Scientist: This site on the MmcQ protein from Eubacteriales puts aromatic side chains beside lysines and arginines. How does a binder suit both greasy and charged surfaces? We start from a 66-residue minibinder.

Target: MNRKQVLDYIREEYGILPDYPFLKSPEHAVFRHKRSRKWFGLLLKVPGSKFGLSQDPPVDVLNVKCDPELISVLRSQPGIYSAYHMNRNHWISILLDGTVATKEVKQLLHASYHLTS

Starting binder: SALDNFFAYLVRNHGSLEDPDYIFGGIREEAEDAIGIFLGDDLTEDEKRRIKREVRRRARAFIAAR

In silico complex, binder last:
């Protein structure tokens, strides 16, 4: 699942459009609930070196909120890392290059959406 | 300042809620979650604590002035 598919999925599934609050990083997209205004997702472009990758170009990443008890298990999977830019006790980073199956990206996003409602 | 901009963003997103407990809780929780992306990833734990304390202080002042 890639960045565009995540944007389209969130709009189609939840009716949510992103905010772009970062002037120096205009591609960083925040997803929040309409009523509570809580964040449930963050799309980033991240230097691959931050995840131990040898790539020079930035990679697309989705941050989602998780049950803190599940984070260590989730981070043991390829393509799932400690959150970049966000509180690592409650968030993870998901690599959006196909390493994590589309079904699992959707499951993690759904869990974040319900946890933050 | 970066803190001023961060707090303005928190108020813009939570400050119009009806229940002051949701205003305070929303501001506090978002600061706890997102301090790194707004203010930098290399803040020390002491710096984060000071900033979170100041955010809570400003949130209470905002609610009191409503």
């Amino acid at each position: 699942m890639n960045r565009k598919q995540v944007l389209d999925y969130i709009r189609e599934e939840y009716g949510i459009l992103p905010d772009y609050p970062f002037l120096k990083s205009p591609e960083h997209a925040v997803f929040r609930h309409k009523r509570s205004r809580k964040w449930f997702g963050l799309l980033l472009k991240v230097p691959g070196s931050k995840f131990g990758l040898s790539q020079d170009p930035p990679v697309d990443v989705l941050n989602v909120k998780c049950d803190p008890e599940l984070i260590s298990v989730l981070r043991s999977q390829p393509g799932i890392y400690s959150a970049y830019h966000m509180n690592r006790n409650h968030w993870i980073s998901i690599l959006l290059d196909g390493t994590v199956a589309t079904k699992e990206v959707k499951q993690l996003l759904h869990a974040s959406y319900h946890l933050t409602s | 300042s970066a803190l001023d901009n961060f707090f303005a963003y928190l108020v813009r997103n939570h400050g119009s809620l009806e229940d002051p407990d949701y205003i305070f809780g929303g501001i506090r929780e978002e600061a706890e979650d997102a301090i790194g992306i707004f203010l930098g990833d290399d803040l020390t734990e002491d710096e984060k604590r000071r900033i979170k304390r100041e955010v809570r202080r400003r949130a209470r002042a905002f609610i009191a002035a409503r």

Colleague: The structures and changes in binding are all predictions, not measurements. Each variant is compared with the parent sequence, meaning the best binder so far, and replacements are always in the binder.

Scientist: G36, in helix 2, only grazes target H85. Is the G36S variant a stronger or weaker binder?

Colleague: Neither, it is predicted to be about on par, so G36 stays. Serine rests against target H85, but binder A34 and I37 lose some packing, which may cancel any gain.

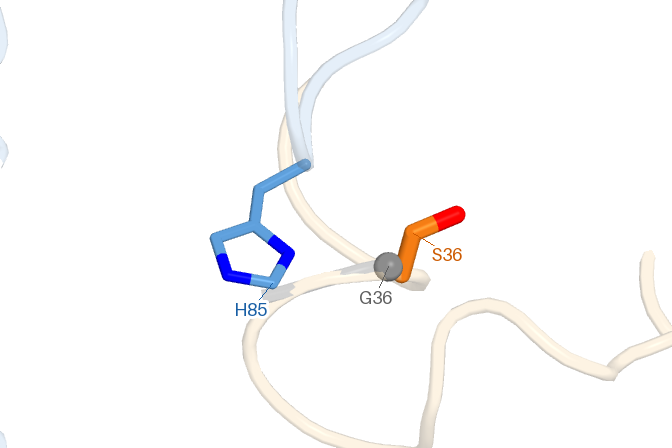
G36S is shown by target H85, with the old residue gray, the new one orange and the target blue. Here and below, any dashes link polar atoms that lie close in one sampled model; only those that persist from model to model count as bonds in the text.

Scientist: N13 in helix 1 touches target R32 and R37, E29 in helix 2 pairs with target K38 and K65, and loop residue D41 hydrogen-bonds to target H85. Can I order N13M, E29W and D41P without losing binding?

Colleague: No, predicted binding drops sharply. No reliable bound structure emerges. Removing several polar groups may be the cause, but no single replacement can be blamed.

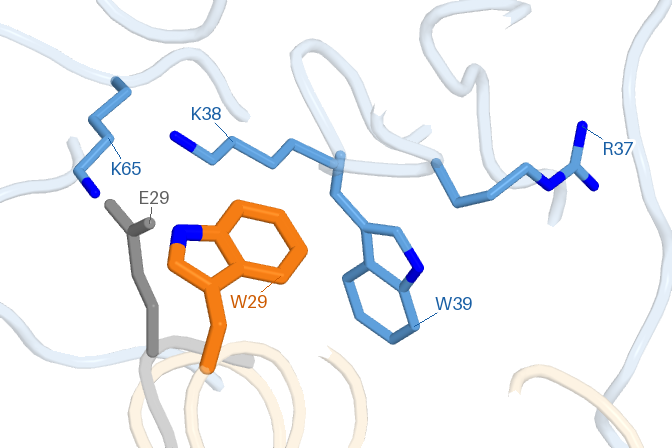
E29W is shown with target R37, K38, W39 and K65.

Scientist: In helix 2, E30 forms a salt bridge with target R32 and a hydrogen bond with target W39, while A34 lies against target W39 and M86. Predict the outcome of E30H with A34V.

Colleague: Complex formation is predicted to be disfavoured. The binder's placement is uncertain, so lost charge and crowding by valine are only possibilities.

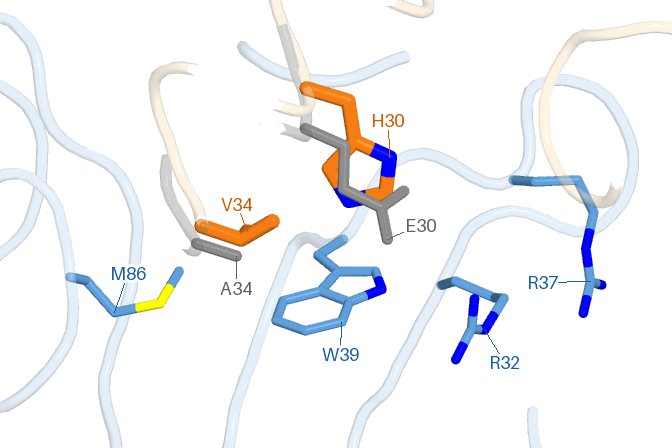
E30H and A34V are shown with target R32, W39 and M86.

Scientist: Y22, in helix 2, has no stable contact with the target. Would swapping in Y22E be an upgrade?

Colleague: Yes, a predicted upgrade, and it joins the parent sequence. Glutamate has no stable partner here either, and binder A34 loses contact with target M86, so contacts don't explain the gain. Longer-range attraction to the positive surface might.

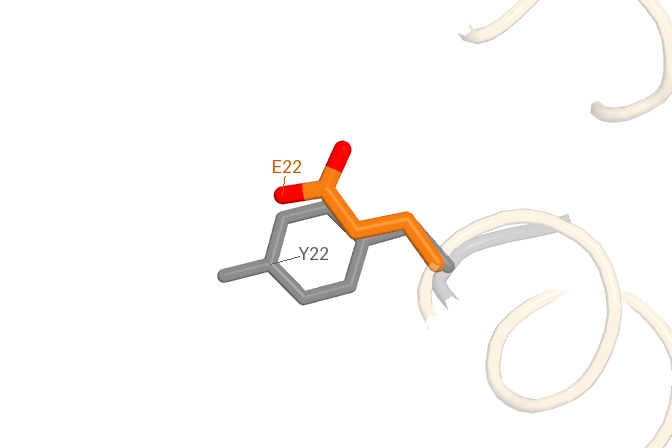
Y22E is shown with no target residue close enough to draw.

Scientist: In helix 2, D33 bonds with target K65, N87 and W91. I37 touches target F22, L42 and H85, and F38 touches target F22 and W39. Tell me what D33N, I37F and F38Y together do to affinity.

Colleague: They raise predicted affinity, and all are kept. N33 gives up those bonds to lie against target W39 and M86, while Y38 retains only target F22. F37 reaches target F22, H28, W39, L42, L44, Y84, H85 and M86. Its ring may fill this largely hydrophobic pocket well enough to offset the lost polar bonds, though the credit belongs to the set.

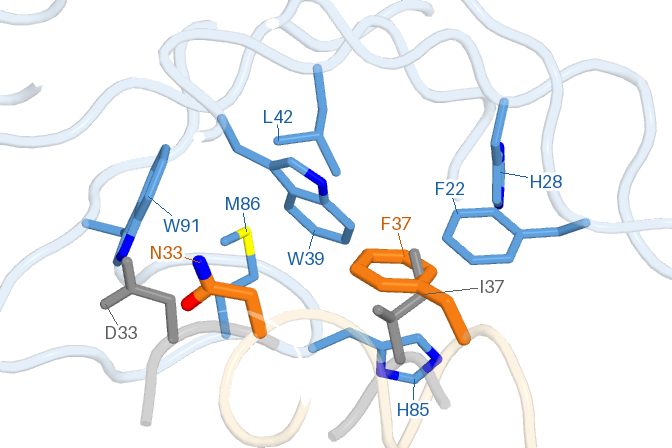
I37F and D33N are shown with target F22, H28, W39, L42, H85, M86 and W91.

Scientist: G25, in helix 2, has no lasting target contact. Is the G25D variant stronger or weaker?

Colleague: Stronger, by prediction, and it becomes the parent sequence. D25 forms a salt bridge with target K38, and binder A34 now touches target F22. The added charge pair probably helps, and replacing flexible glycine may steady the helix.

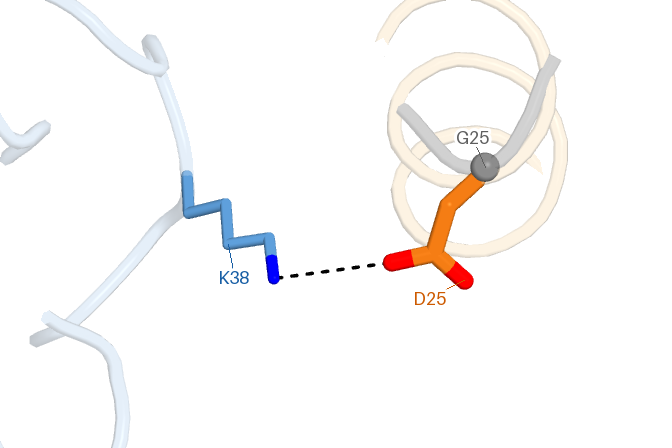
G25D is shown with target K38.

Scientist: E29 now pairs with target K65, and D41 rests on target H85. Can I order E29D with D41L without worrying?

Colleague: Yes, binding is expected to improve, and both carry forward. D29 trades the salt bridge for packing against target K38, L41 stays on target H85, and binder N13 regains a backbone hydrogen bond to target R37. Leucine may be easier to bury against a ring than aspartate, but its effect isn't isolated.

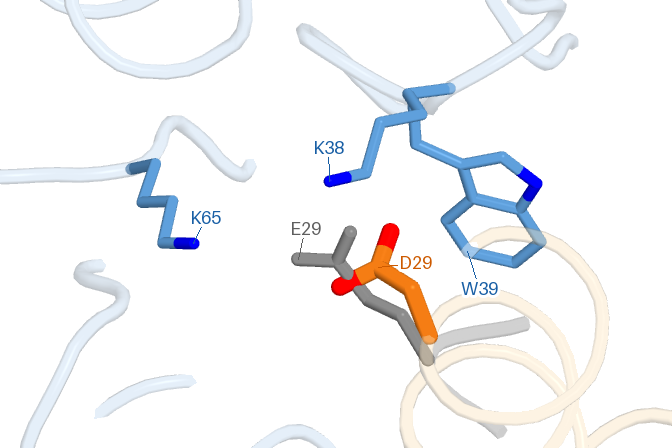
E29D is shown with target K38, W39 and K65.

Scientist: In this parent sequence, E22 has a salt bridge with target R35. Predict the outcome of E22W.

Colleague: Complex formation is predicted to be disfavoured, so E22 stays. Tryptophan lies against target R35 and S36 but cannot pair charges. Glutamate outranks both tyrosine and tryptophan, suggesting that charge matters more here than aromatic surface.

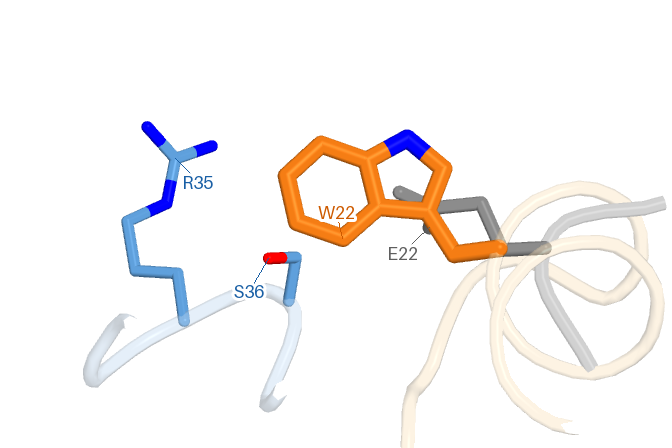
E22W is shown with target R35 and S36.

Scientist: N13 hydrogen-bonds to target R32 and R37, N33 touches target W39 and M86, and L41 touches target H85. Suppose someone swaps in N13Q, N33E and L41D. Is that an upgrade?

Colleague: No, a large predicted downgrade. E33 and D41 add hydrogen bonds to target W91 and H85, respectively, but Q13 holds only target R32. Binder H14 loses target S36 and R37, and binder D25 loses its bridge to target K38. Those losses may outweigh the additions.

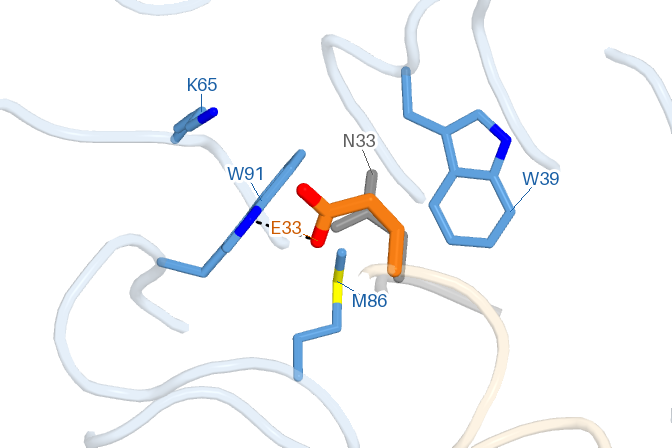
N33E is shown with target W39, K65, M86 and W91.

Scientist: E30, N33 and A34 all touch target W39, along with target R32, M86 and F22, respectively. Tell me what E30D, N33Q and A34S do to affinity.

Colleague: They lower predicted affinity greatly. Each keeps its partners, yet binder N13 and H14 lose hydrogen bonds to the target. Perhaps the shorter aspartate shifts the binder to reach target R32, though either other replacement could contribute.

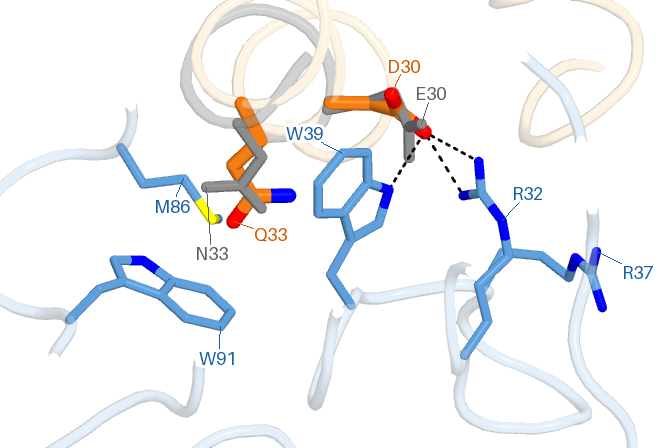
N33Q and E30D are shown with target R32, W39 and M86.

Scientist: E32, in helix 2, just brushes target N87. Is the E32A variant stronger or weaker?

Colleague: Weaker, in the prediction. Alanine has no stable contact, and binder D25 and D29 lose their interactions with target K38. A peripheral glutamate may help through overall charge.

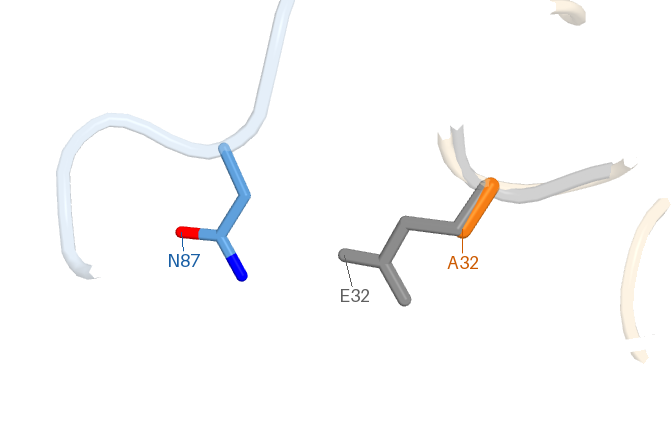
E32A is shown with target N87.

Scientist: E30 bonds with target R32 and W39. Can I order E30Q without losing binding?

Colleague: No, binding is expected to drop steeply, and no dependable complex is modelled. Glutamine is about the same size but neutral, which points to the importance of the salt bridge.

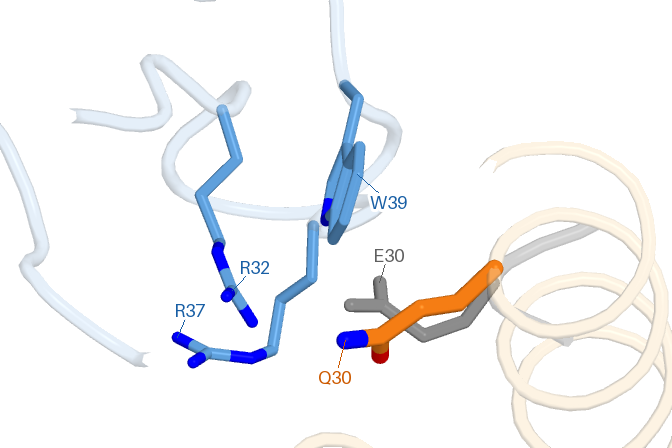
E30Q is shown with target R32, R37 and W39.

Scientist: In helix 1, Y9 touches target P21 and hydrogen-bonds to target R32, while H14 holds target S36 and R37. N33 lies on target W39 and M86. Predict the outcome of Y9N, H14T and N33S.

Colleague: Complex formation is predicted to be strongly disfavoured. The smaller side chains may fall short of their partners, but there is no trustworthy structure to confirm that.

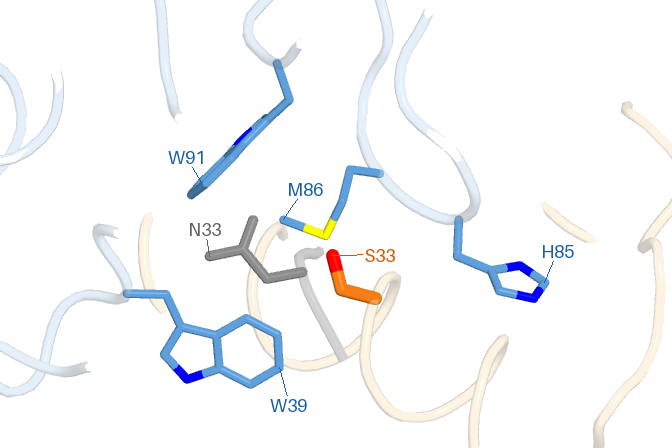
N33S is shown with target W39, H85, M86 and W91.

Scientist: Suppose E30F replaces the glutamate that contacts target R32 and W39. Would that be an upgrade?

Colleague: No, a large predicted downgrade, with no well-defined bound arrangement. Phenylalanine offers neither the charge nor the hydrogen bond, and an aromatic neighbour apparently doesn't compensate.

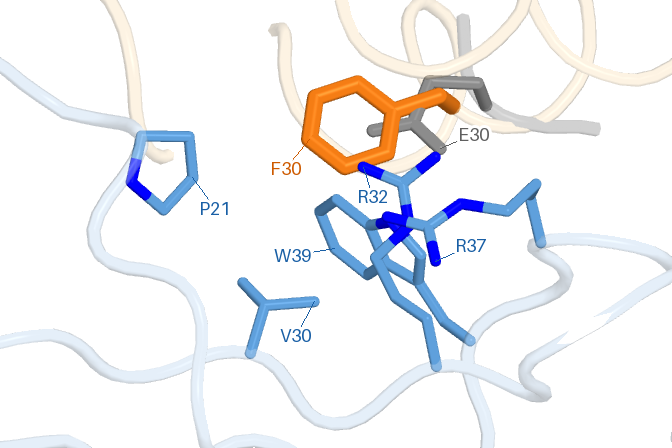
E30F is shown with target P21, V30, R32, R37 and W39.

Scientist: Y38, in helix 2, leans on target F22. Tell me what Y38A does to affinity.

Colleague: It lowers predicted affinity. Alanine hardly reaches target F22, and binder F37 loses target Y84. The tyrosine ring probably supplies packing and may help seat its neighbour.

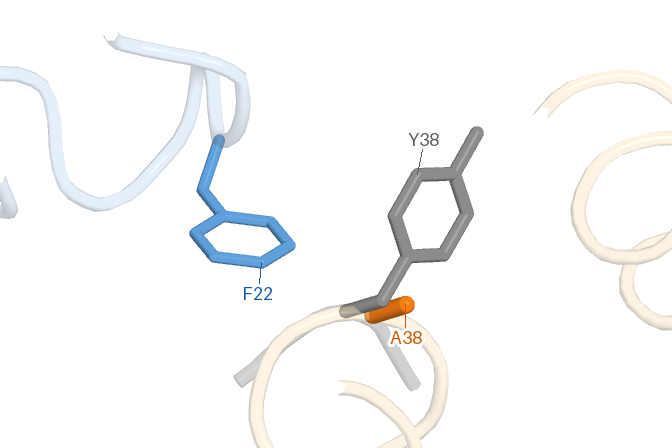
Y38A is shown with target F22.

Scientist: N33 touches target W39 and M86, A34 touches target F22 and W39, and F37 occupies the pocket. Is a variant with N33D, A34P and F37Y stronger or weaker?

Colleague: Far weaker, by prediction, and its contacts can't be assigned reliably. Proline may disrupt helix 2, and the added hydroxyl or charge may be costly to bury, but these effects can't be separated.

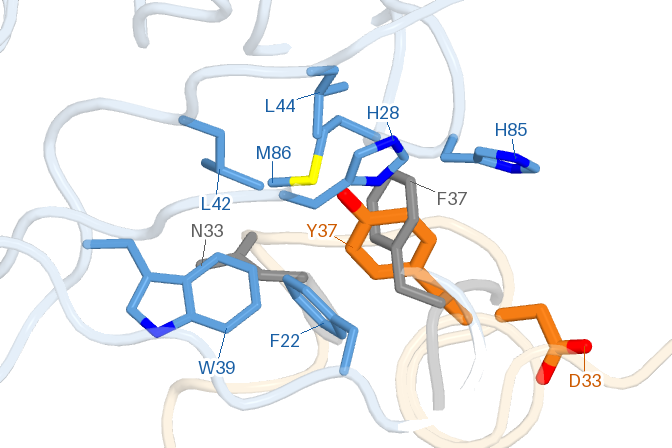
F37Y and N33D are shown with target F22, H28, W39, L42, L44, H85 and M86.

Scientist: N13 bonds to target R32 and R37, D29 touches target K38, and A34 touches target F22 and W39. Can I safely order N13Q, D29E and A34S?

Colleague: Yes, predicted binding holds steady, though the parent sequence stays. Q13 bonds to both arginines, E29 pairs with target K38 and K65, and S34 keeps alanine's contacts. This suggests that N13Q and A34S alone don't account for the earlier large drops.

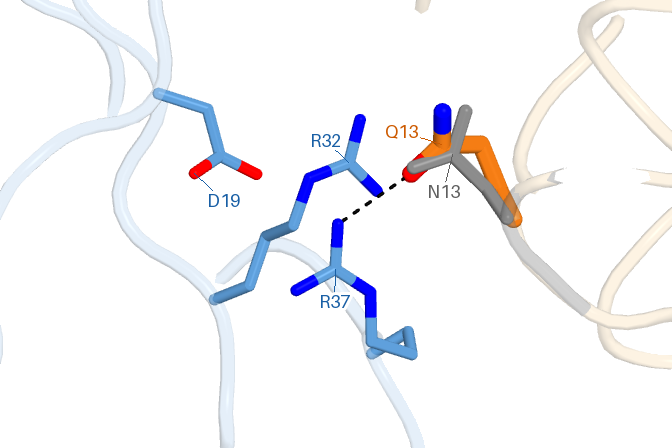
N13Q is shown with target D19, R32 and R37.

Scientist: Predict the outcome of N13K, at that same asparagine bonded to target R32 and R37.

Colleague: Complex formation is predicted to be strongly disfavoured. Lysine forms a salt bridge with target D19 but sits close to the target's positive R32, and binder H14 loses its bond to target S36. Repulsion plausibly outweighs the new pair.

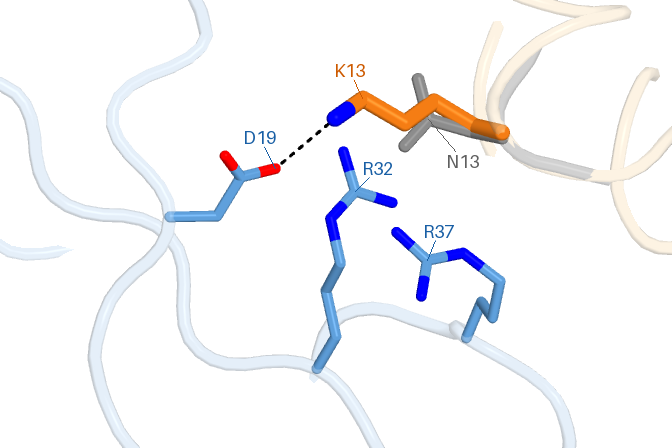
N13K is shown with target D19, R32 and R37.

Scientist: Which variant ranks best overall?

Colleague: The one carrying Y22E, G25D, E29D, D33N, I37F, F38Y and D41L. It is predicted to bind far better than the start, with a confidently modelled interface.

Final binder: SALDNFFAYLVRNHGSLEDPDEIFDGIRDEAENAIGFYLGLDLTEDEKRRIKREVRRRARAFIAAR

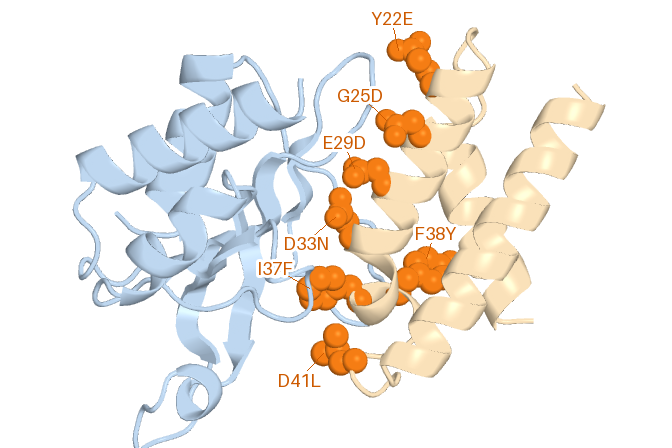
The final complex is shown with the target pale blue, the binder pale orange and side chains that differ from the start as orange spheres.

Scientist: So what does this target want from a binder?

Colleague: The predictions favor glutamate at binder position 30, meeting target R32 and W39, with further acids at 22 and 25 for target R35 and K38, and at peripheral position 32. Either acid appears acceptable at 29.

They also favor an aromatic ring at 38 against target F22. Phenylalanine at 37 in the pocket, asparagine at 33, a small residue at 34 and leucine at 41 complete the packing, though their support comes from combined replacements. In helix 1, Y9, H14 and a neutral amide at 13 supply hydrogen bonds around target R32, S36 and R37.

They argue against removing the charge at 30 or 32, placing lysine at 13 or an aromatic at 22, trimming the ring at 38 and, less certainly, putting proline in helix 2.